# Designing a minibinder against a winged helix-turn-helix regulator

A loop methionine lies at the heart of this binding site on a winged helix-turn-helix transcriptional regulator from Methanobrevibacter. Its flexible, nonpolar side chain shares the surface with a phenylalanine, an isoleucine and several polar or charged residues.

Target sequence: MEEKLNKDEIWDLIGFIKISQTRYNTLKALEKDFLMPSEISRRTGIRTSQVSSALQKMKARGLVVCKNEHVRKGRIYMITEKGSMLLDMLDNNI

Starting minibinder, 88 residues: GEEEEKEVEEQAANITEEMLAEAEEDDPDVAENYKKAKANFDKIREKMKKNPKPSKKDEELLLKYQAEYMKSGKKSYRIIKRRRRRQQ

Backbone model:
């Protein structure tokens, strides 16, 4: 019925992720798990500050959500349906 | 500040089995609390992944267990750091 993503938005999001290995690796780490930035950092080898920055940018685009926005530490993130669909597209087209 | 809080989170995430065995030798209760907190945190996250509409109660437990995990991780890491310093 209604599409969650149109073609123009999809291409913009693909570019947004492809220009940054950090964004891709961060999003991929959340594919099947709810994780804190430090856990993503440990799994990916990316510094926690870079992971946190990527998470904020991806959250702004609807690719991830934070389950506990009110805390200053230990924020837990999960991938959204939009984020998961984007990963499927990226993994199948690369 | 925020850097210090990120350090605590990283400390809890980086506790290895070897490190935990070290903490257990000096303070078995702290090590046990870390194991239980991590297990509870992992368990509630798994439950919520299976239920796309998590209850308010489950979200409260998520936050509780996350806080317990970070607290016990910080305590365990402090014991490990003190122990390793003594071995120099």
């Amino acid at each position: 019925m209604e599409e969650k993503l149109n073609k123009d938005e999809i291409w913009d999001l693909i570019g947004f992720i492809k220009i940054s290995q950090t964004r891709y690796n961060t999003l991929k780490a959340l594919e099947k798990d709810f994780l804190m930035p430090s856990e993503i950092s440990r799994r990916t080898g990316i510094r926690t500050s870079q992971v946190s920055s990527a998470l904020q940018k991806m959250k702004a685009r609807g690719l991830v959500v934070c389950k506990n926005e009110h805390v200053r530490k230990g924020r837990i993130y999960m991938i959204t349906e939009k984020g998961s669909m984007l990963l499927d597209m990226l993994d199948n087209n690369i | 500040g925020e850097e210090e809080e990120k350090e605590v989170e990283e400390q809890a995430a980086n506790i290895t089995e070897e490190m935990l065995a070290e903490a257990e030798e000096d303070d078995p209760d702290v090590a046990e609390n870390y194991k239980k907190a991590k297990a509870n945190f992992d368990k509630i996250r798994e439950k919520m992944k299976k239920n796309p509409k998590p209850s308010k109660k489950d979200e409260e437990l998520l936050l509780k267990y996350q806080a317990e995990y970070m607290k016990s991780g910080k305590k365990s890491y402090r014991i490990i750091k003190r122990r390793r310093r003594r071995q120099q």

All structures and binding effects described here are computed, and none is measured.

Initially, the binder's helices 3 and 4 cover target Phe34, Met36 and Ile76, while helix 1 hydrogen bonds to target Ser38. Each design modifies the parent sequence, meaning the best so far. Residues belong to the binder unless marked as the target's.

## Design 1: Val54 and Tyr62

With valine in place of Pro54 and tyrosine in place of Leu62, computed binding goes down sharply. Pro54 lies in a loop without steady target contact, whereas Leu62, on helix 4, rests against target Ile76. Tyrosine may be too bulky there, but the variant has no reliable placement, and losing the proline could also matter.

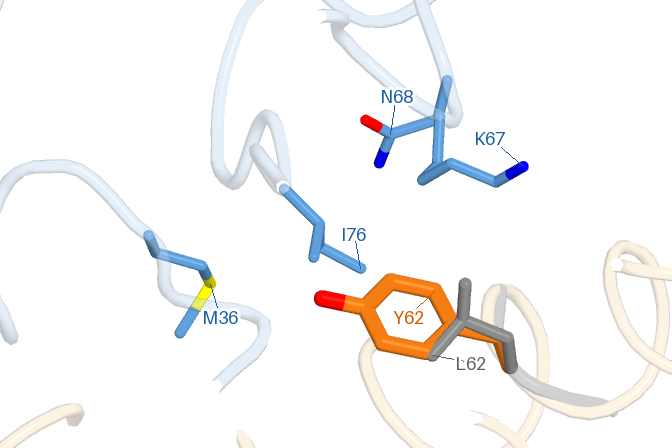
Tyrosine (orange) in place of Leu62 (gray), overlaid on the parent pose, with target Met36, Lys67, Asn68 and Ile76 (blue). Only one of the repeated predictions is pictured each time, with dashes for its possible hydrogen bonds; a bond that most other predictions lack is treated as absent in the text.

## Design 2: Leu9 and Ser10

Leucine in place of Glu9 and serine in place of Glu10 make the modelled interaction weaker. These helix 1 glutamates hydrogen bond to target Ser38 and Thr48, respectively. The new pose is uncertain, but leucine's side chain cannot form hydrogen bonds, a plausible cost.

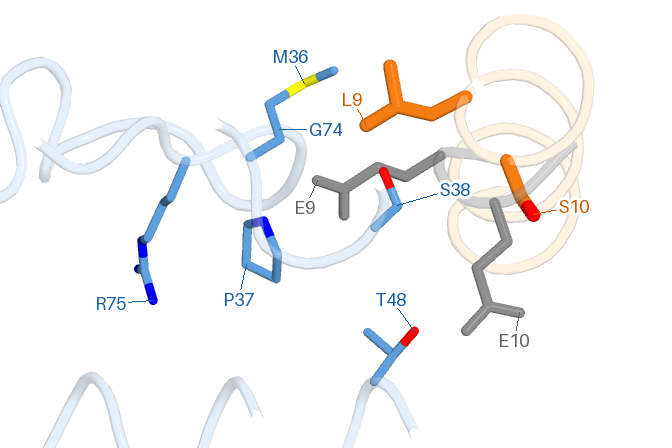
Leucine and serine in place of Glu9 and Glu10, with target Met36, Ser38 and Thr48.

## Design 3: Leu6 and Lys62

Carrying leucine in place of Lys6 and lysine in place of Leu62, this design ranks far lower. No dependable complex emerges. Lys6 only grazes the target from helix 1, so suspicion falls on bringing a charge to the nonpolar contact between position 62 and target Ile76.

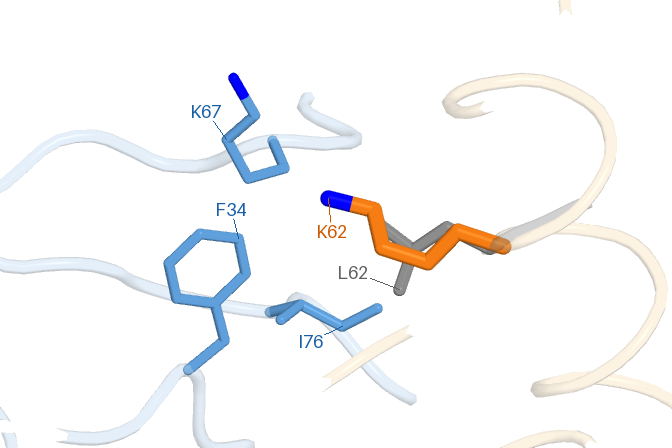
Lysine in place of Leu62, overlaid on the parent pose, with target Phe34, Lys67 and Ile76.

## Design 4: Asn66 and Glu74

With asparagine in place of Gln66 and glutamate in place of Lys74, both on helix 4, the design is predicted to bind better. The shorter amide keeps the hydrogen bond to the backbone of target Gly74 and the contact with target Ile76, leaves target Met36, and hydrogen bonds to target Asn68. Glu74 forms a salt bridge with target Lys73, where the old lysine had no steady partner. Either could help, and both are carried forward.

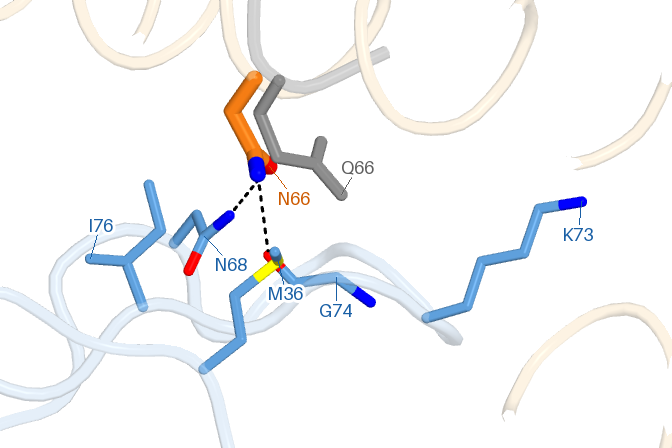
Asparagine in place of Gln66, with target Asn68, Gly74 and Ile76.

## Design 5: Val13 and Asp59

Given valine in place of Ala13 and aspartate in place of Glu59, computed binding goes up. Val13, on helix 1, retains the backbone hydrogen bond to target Arg42 and adds packing against target Ser38 and Glu39. Asp59, on helix 4, preserves the salt bridge to target Lys67. The added packing is a plausible explanation, though it is not isolated. Both substitutions join the parent sequence.

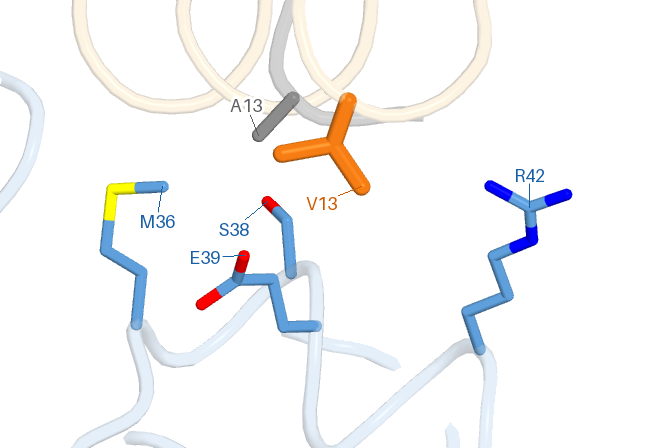
Valine in place of Ala13, with target Ser38, Glu39 and Arg42.

## Design 6: Trp41 and Met49

Tryptophan in place of Phe41 and methionine in place of Lys49, both on helix 3, leave the modelled interaction much weaker. Trp41 touches target Met36 and Ile76, as phenylalanine does. Met49 lies against target Lys32, Asp33 and Phe34 but cannot reproduce lysine's salt bridge to that aspartate, which may explain the loss.

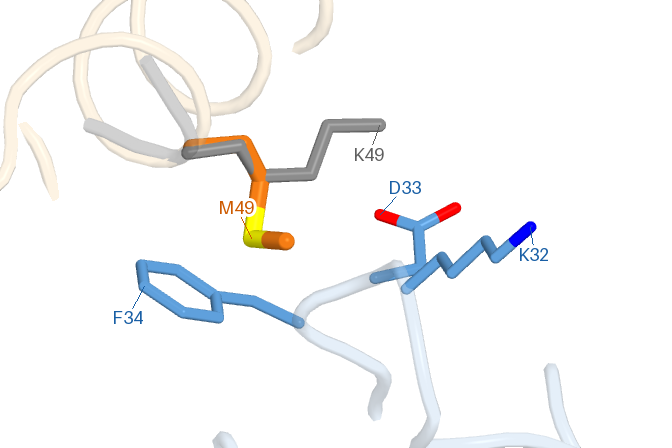
Methionine in place of Lys49, with target Lys32, Asp33 and Phe34.

## Design 7: Asp5 and Val76

With aspartate in place of Glu5 and valine in place of Ser76, computed binding is essentially unchanged. The shorter acid on helix 1 loses contact with target Arg72 and Lys73, perhaps offset by a new salt bridge from Glu9 to that arginine. Position 76, on helix 4, stays off the interface. The parent sequence is retained.

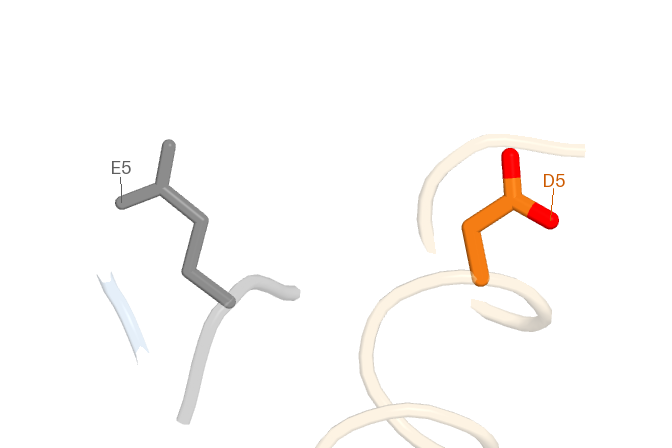
Aspartate in place of Glu5, with the parent overlaid on the new pose and no target residue near enough to draw.

## Design 8: His13 and Phe69

Histidine in place of Val13 and phenylalanine in place of Tyr69 give a design that ranks far lower. Phe69, on helix 4, still meets target Met36. His13 touches that methionine and hydrogen bonds to target Ser38, but gives up valine's contacts with target Glu39 and Arg42. The larger ring may unsettle helix 1, where Glu5, Val8 and Glu9 also lose contacts.

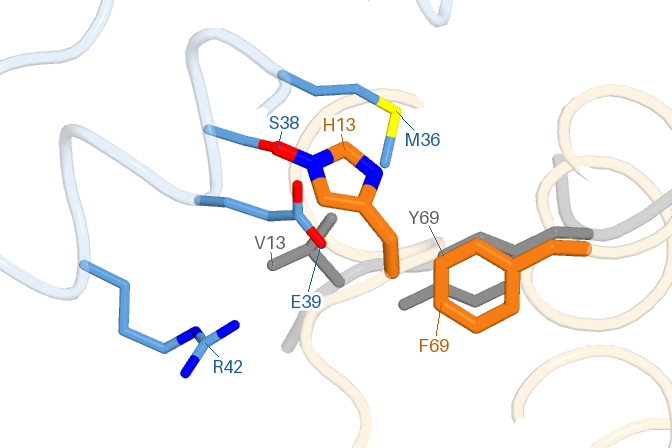
Histidine and phenylalanine in place of Val13 and Tyr69, with target Met36, Ser38, Glu39 and Arg42.

## Design 9: Glu45 and Leu59

With glutamate in place of Arg45 and leucine in place of Asp59, the design is predicted to bind much worse. Arg45, on helix 3, lies against target Phe34, hydrogen bonds to its backbone and pairs with target Glu39, while Asp59 pairs with target Lys67. The variant's placement is unresolved, but neither new residue can make those salt bridges, and Glu45 probably repels target Glu39.

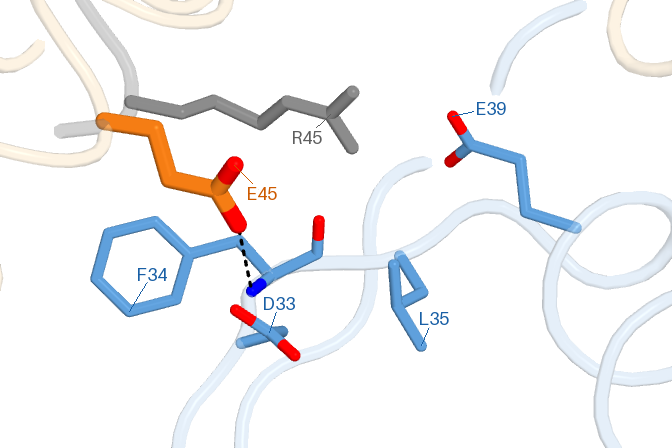
Glutamate in place of Arg45, with target Asp33, Phe34 and Glu39.

## Design 10: Phe11 and Trp41

With phenylalanine in place of Gln11 and tryptophan in place of Phe41, the modelled interaction gets stronger. Trp41 keeps the packing against target Met36 and Ile76 and adds a hydrogen bond to target Glu39, which its ring NH allows. Position 11, on helix 1, has no steady contact before or after, though it could act indirectly. Both substitutions are carried forward. In hindsight, Met49 looks the likelier liability in design 6.

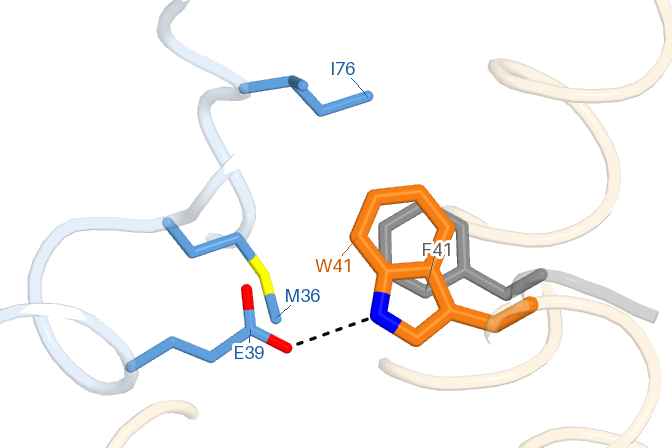
Tryptophan in place of Phe41, with target Met36, Glu39 and Ile76.

## Design 11: Asp5 and Tyr70

Aspartate in place of Glu5 and tyrosine in place of Met70 send computed binding steeply down. Asp5 disengages from target Arg72 and Lys73. Tyr70, on helix 4, keeps target Lys73 and Gly74 but loses target Met36. Since design 7 tolerates Asp5, the rigid ring is probably a poor substitute for flexible methionine.

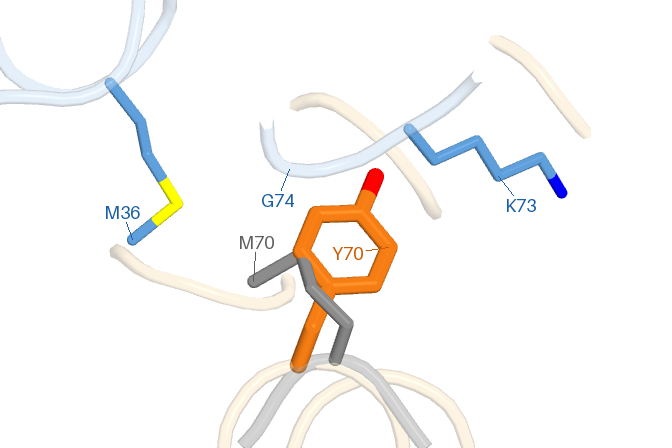
Tyrosine in place of Met70, with target Met36, Lys73 and Gly74.

## Design 12: Asp5 and Ser10

With aspartate in place of Glu5 and serine in place of Glu10, the design ranks about level with the parent sequence, which stays. The salt bridge from position 5 moves from target Lys73 to target Arg72. Position 10 bonds to target Ser38 through its own backbone, which serine can also do. This points toward Leu9 as the problem in design 2, although the parent differs.

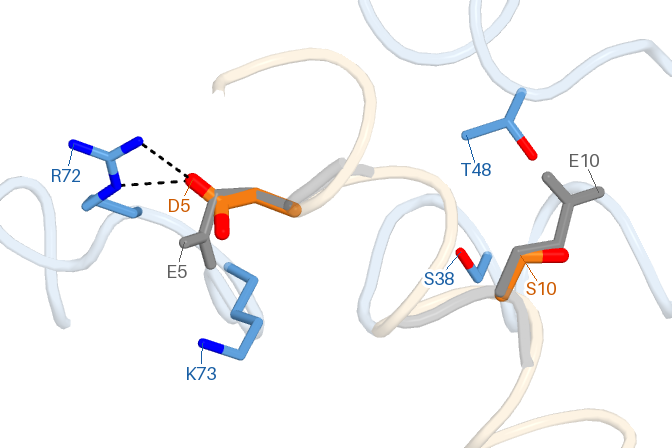
Aspartate and serine in place of Glu5 and Glu10, with target Ser38, Arg72 and Lys73.

## Design 13: Ala13 and Tyr70

Alanine in place of Val13 and tyrosine in place of Met70 make the modelled interaction far weaker. There is no trustworthy pose to inspect. Earlier designs suggest two costs: alanine lacks valine's packing against target Ser38 and Glu39, and tyrosine may again miss target Met36.

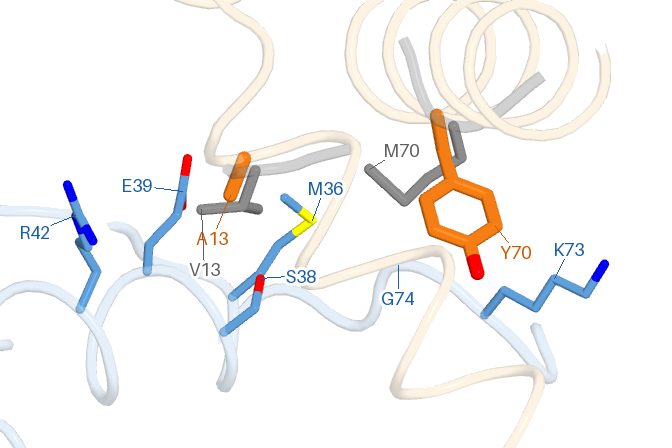
Alanine and tyrosine in place of Val13 and Met70, with target Met36, Ser38, Glu39 and Lys73.

## Design 14: Asp5 and Val41

With aspartate in place of Glu5 and valine in place of Trp41, computed binding holds roughly steady, and the parent sequence stands. Asp5 keeps the salt bridge to target Lys73, but the small Val41 loses target Met36, Glu39 and Ile76. The contacts do not explain this tolerance, which cautions against crediting tryptophan alone for design 10.

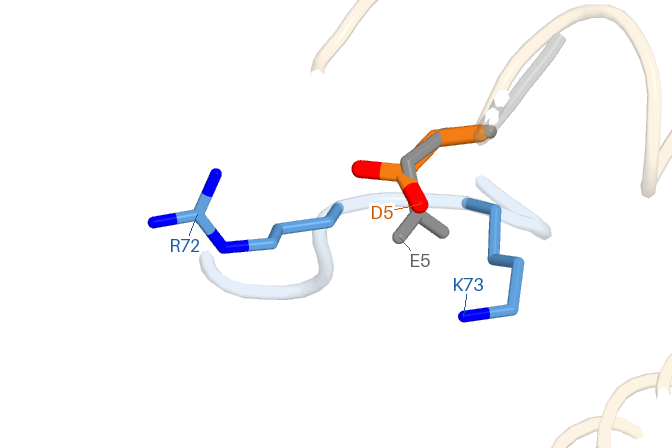
Aspartate in place of Glu5, with target Arg72 and Lys73.

## Design 15: Asp5 and His66

Combining aspartate in place of Glu5 with histidine in place of Asn66 yields a design predicted to bind far worse. Asp5 still touches target Arg72 and Lys73. His66 keeps asparagine's contacts with target Gly74 and Ile76 and reaches target Met36. However, Trp41 loses target Met36 and Glu39, and Leu62 loses target Ile76, suggesting that the ring crowds its neighbours.

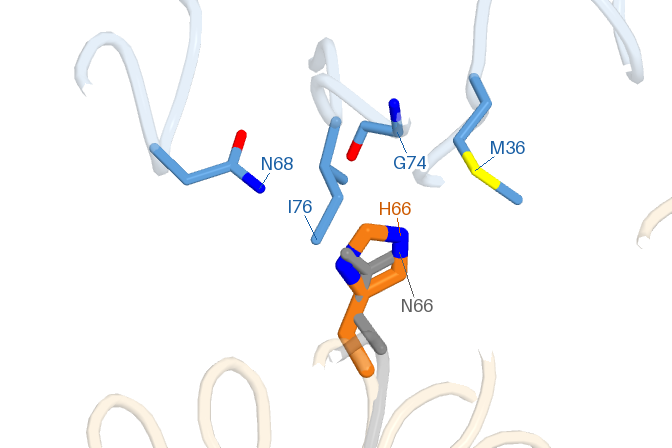
Histidine in place of Asn66, with target Met36, Gly74 and Ile76.

## Design 16: Met5 and Glu6

Methionine in place of Glu5 and glutamate in place of Lys6 leave the modelled interaction about the same. Met5 lies along target Arg72 and Lys73 without the salt bridge. Glu6 gains contact with target Thr48 and a hydrogen bond to the backbone of target Ser49. Loss and gain may cancel, and neither substitution is kept.

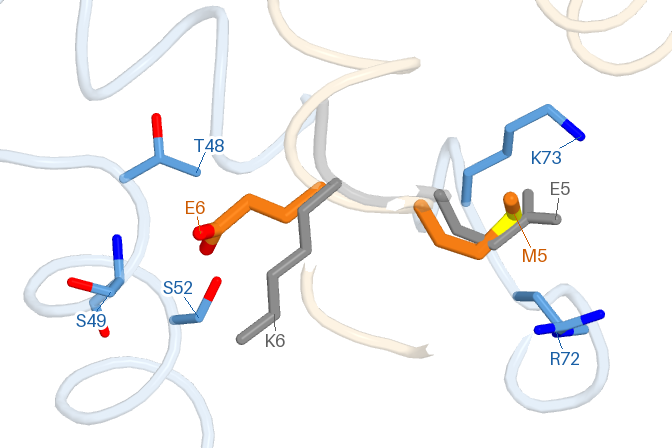
Methionine and glutamate in place of Glu5 and Lys6, with target Thr48, Ser49, Arg72 and Lys73.

## Design 17: Leu10 and Lys13

With leucine in place of Glu10 and lysine in place of Val13, computed binding goes down greatly. The binder cannot be placed with confidence. Glu10 contacts target Ser38 through its own backbone, so the likelier problem is a long, positive lysine where valine nestles against target Arg42.

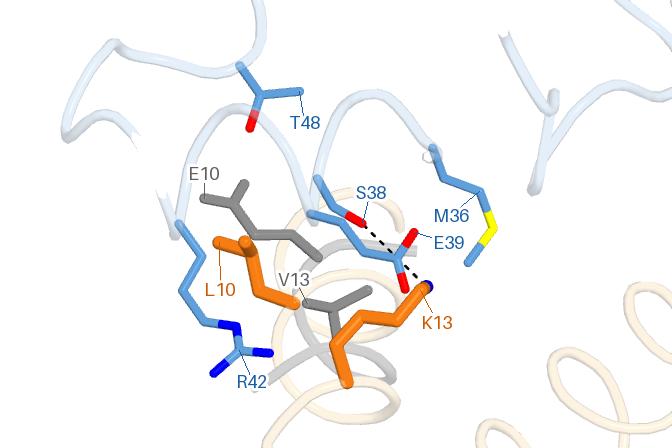
Leucine and lysine in place of Glu10 and Val13, with target Ser38, Glu39, Arg42 and Thr48.

## Design 18: Gln5 and Glu14

With glutamine in place of Glu5 and glutamate in place of Asn14, the design ranks much lower. Gln5 loses target Arg72 and Lys73, while Glu14, on helix 1, settles against target Arg42, which asparagine only brushes. The binder shifts and Glu9 loses its hydrogen bonds to target Ser38, a possible cause that cannot be assigned to either substitution.

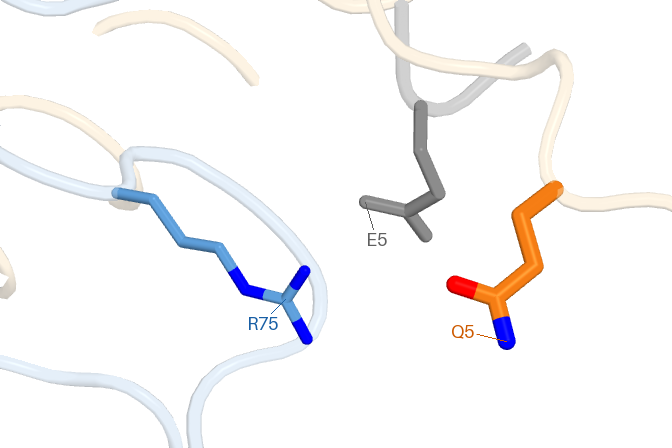
Glutamine in place of Glu5, with the parent overlaid on the new pose and target Arg75 shown.

## The final sequence and the target's preferences

Design 10 is the best overall and is predicted to bind far better than the start. It carries Phe11, Val13, Trp41, Asp59, Asn66 and Glu74.

Final sequence: GEEEEKEVEEFAVNITEEMLAEAEEDDPDVAENYKKAKANWDKIREKMKKNPKPSKKDDELLLKYNAEYMKSGEKSYRIIKRRRRRQQ

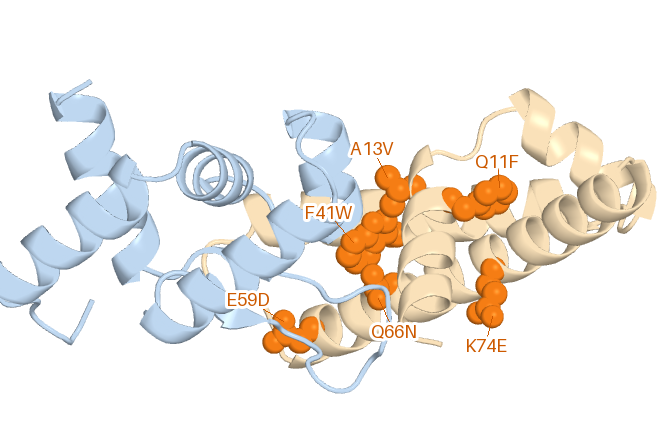
The final complex, with the target pale blue, the binder pale orange and side chains that differ from the start as orange spheres.

Because substitutions come in pairs, preferences at single positions are inferences. Over target Phe34, Met36 and Ile76, the predictions favor a nonpolar cover, notably Leu62 and flexible Met70, alongside Met48 and Tyr69. They favor compact side chains nearby: valine at 13 against the target's helix, and asparagine at 66 bonding to the backbone of target Gly74. Glu9 supplies hydrogen bonds to target Ser38.

Around this core, the predictions favor complementary charges: Arg45 and Lys49 facing target Glu39 and Asp33, and acids at 59 and 74 facing target Lys67 and Lys73. Positions 5, 10 and 41 accept some variation.

Designs rank lower when they put a ring or a charge at 13 or 62, put a ring at 66 or 70, remove the hydrogen bonding side chain at 9, or give up the positive charge at 45 or 49. Those are the changes to avoid.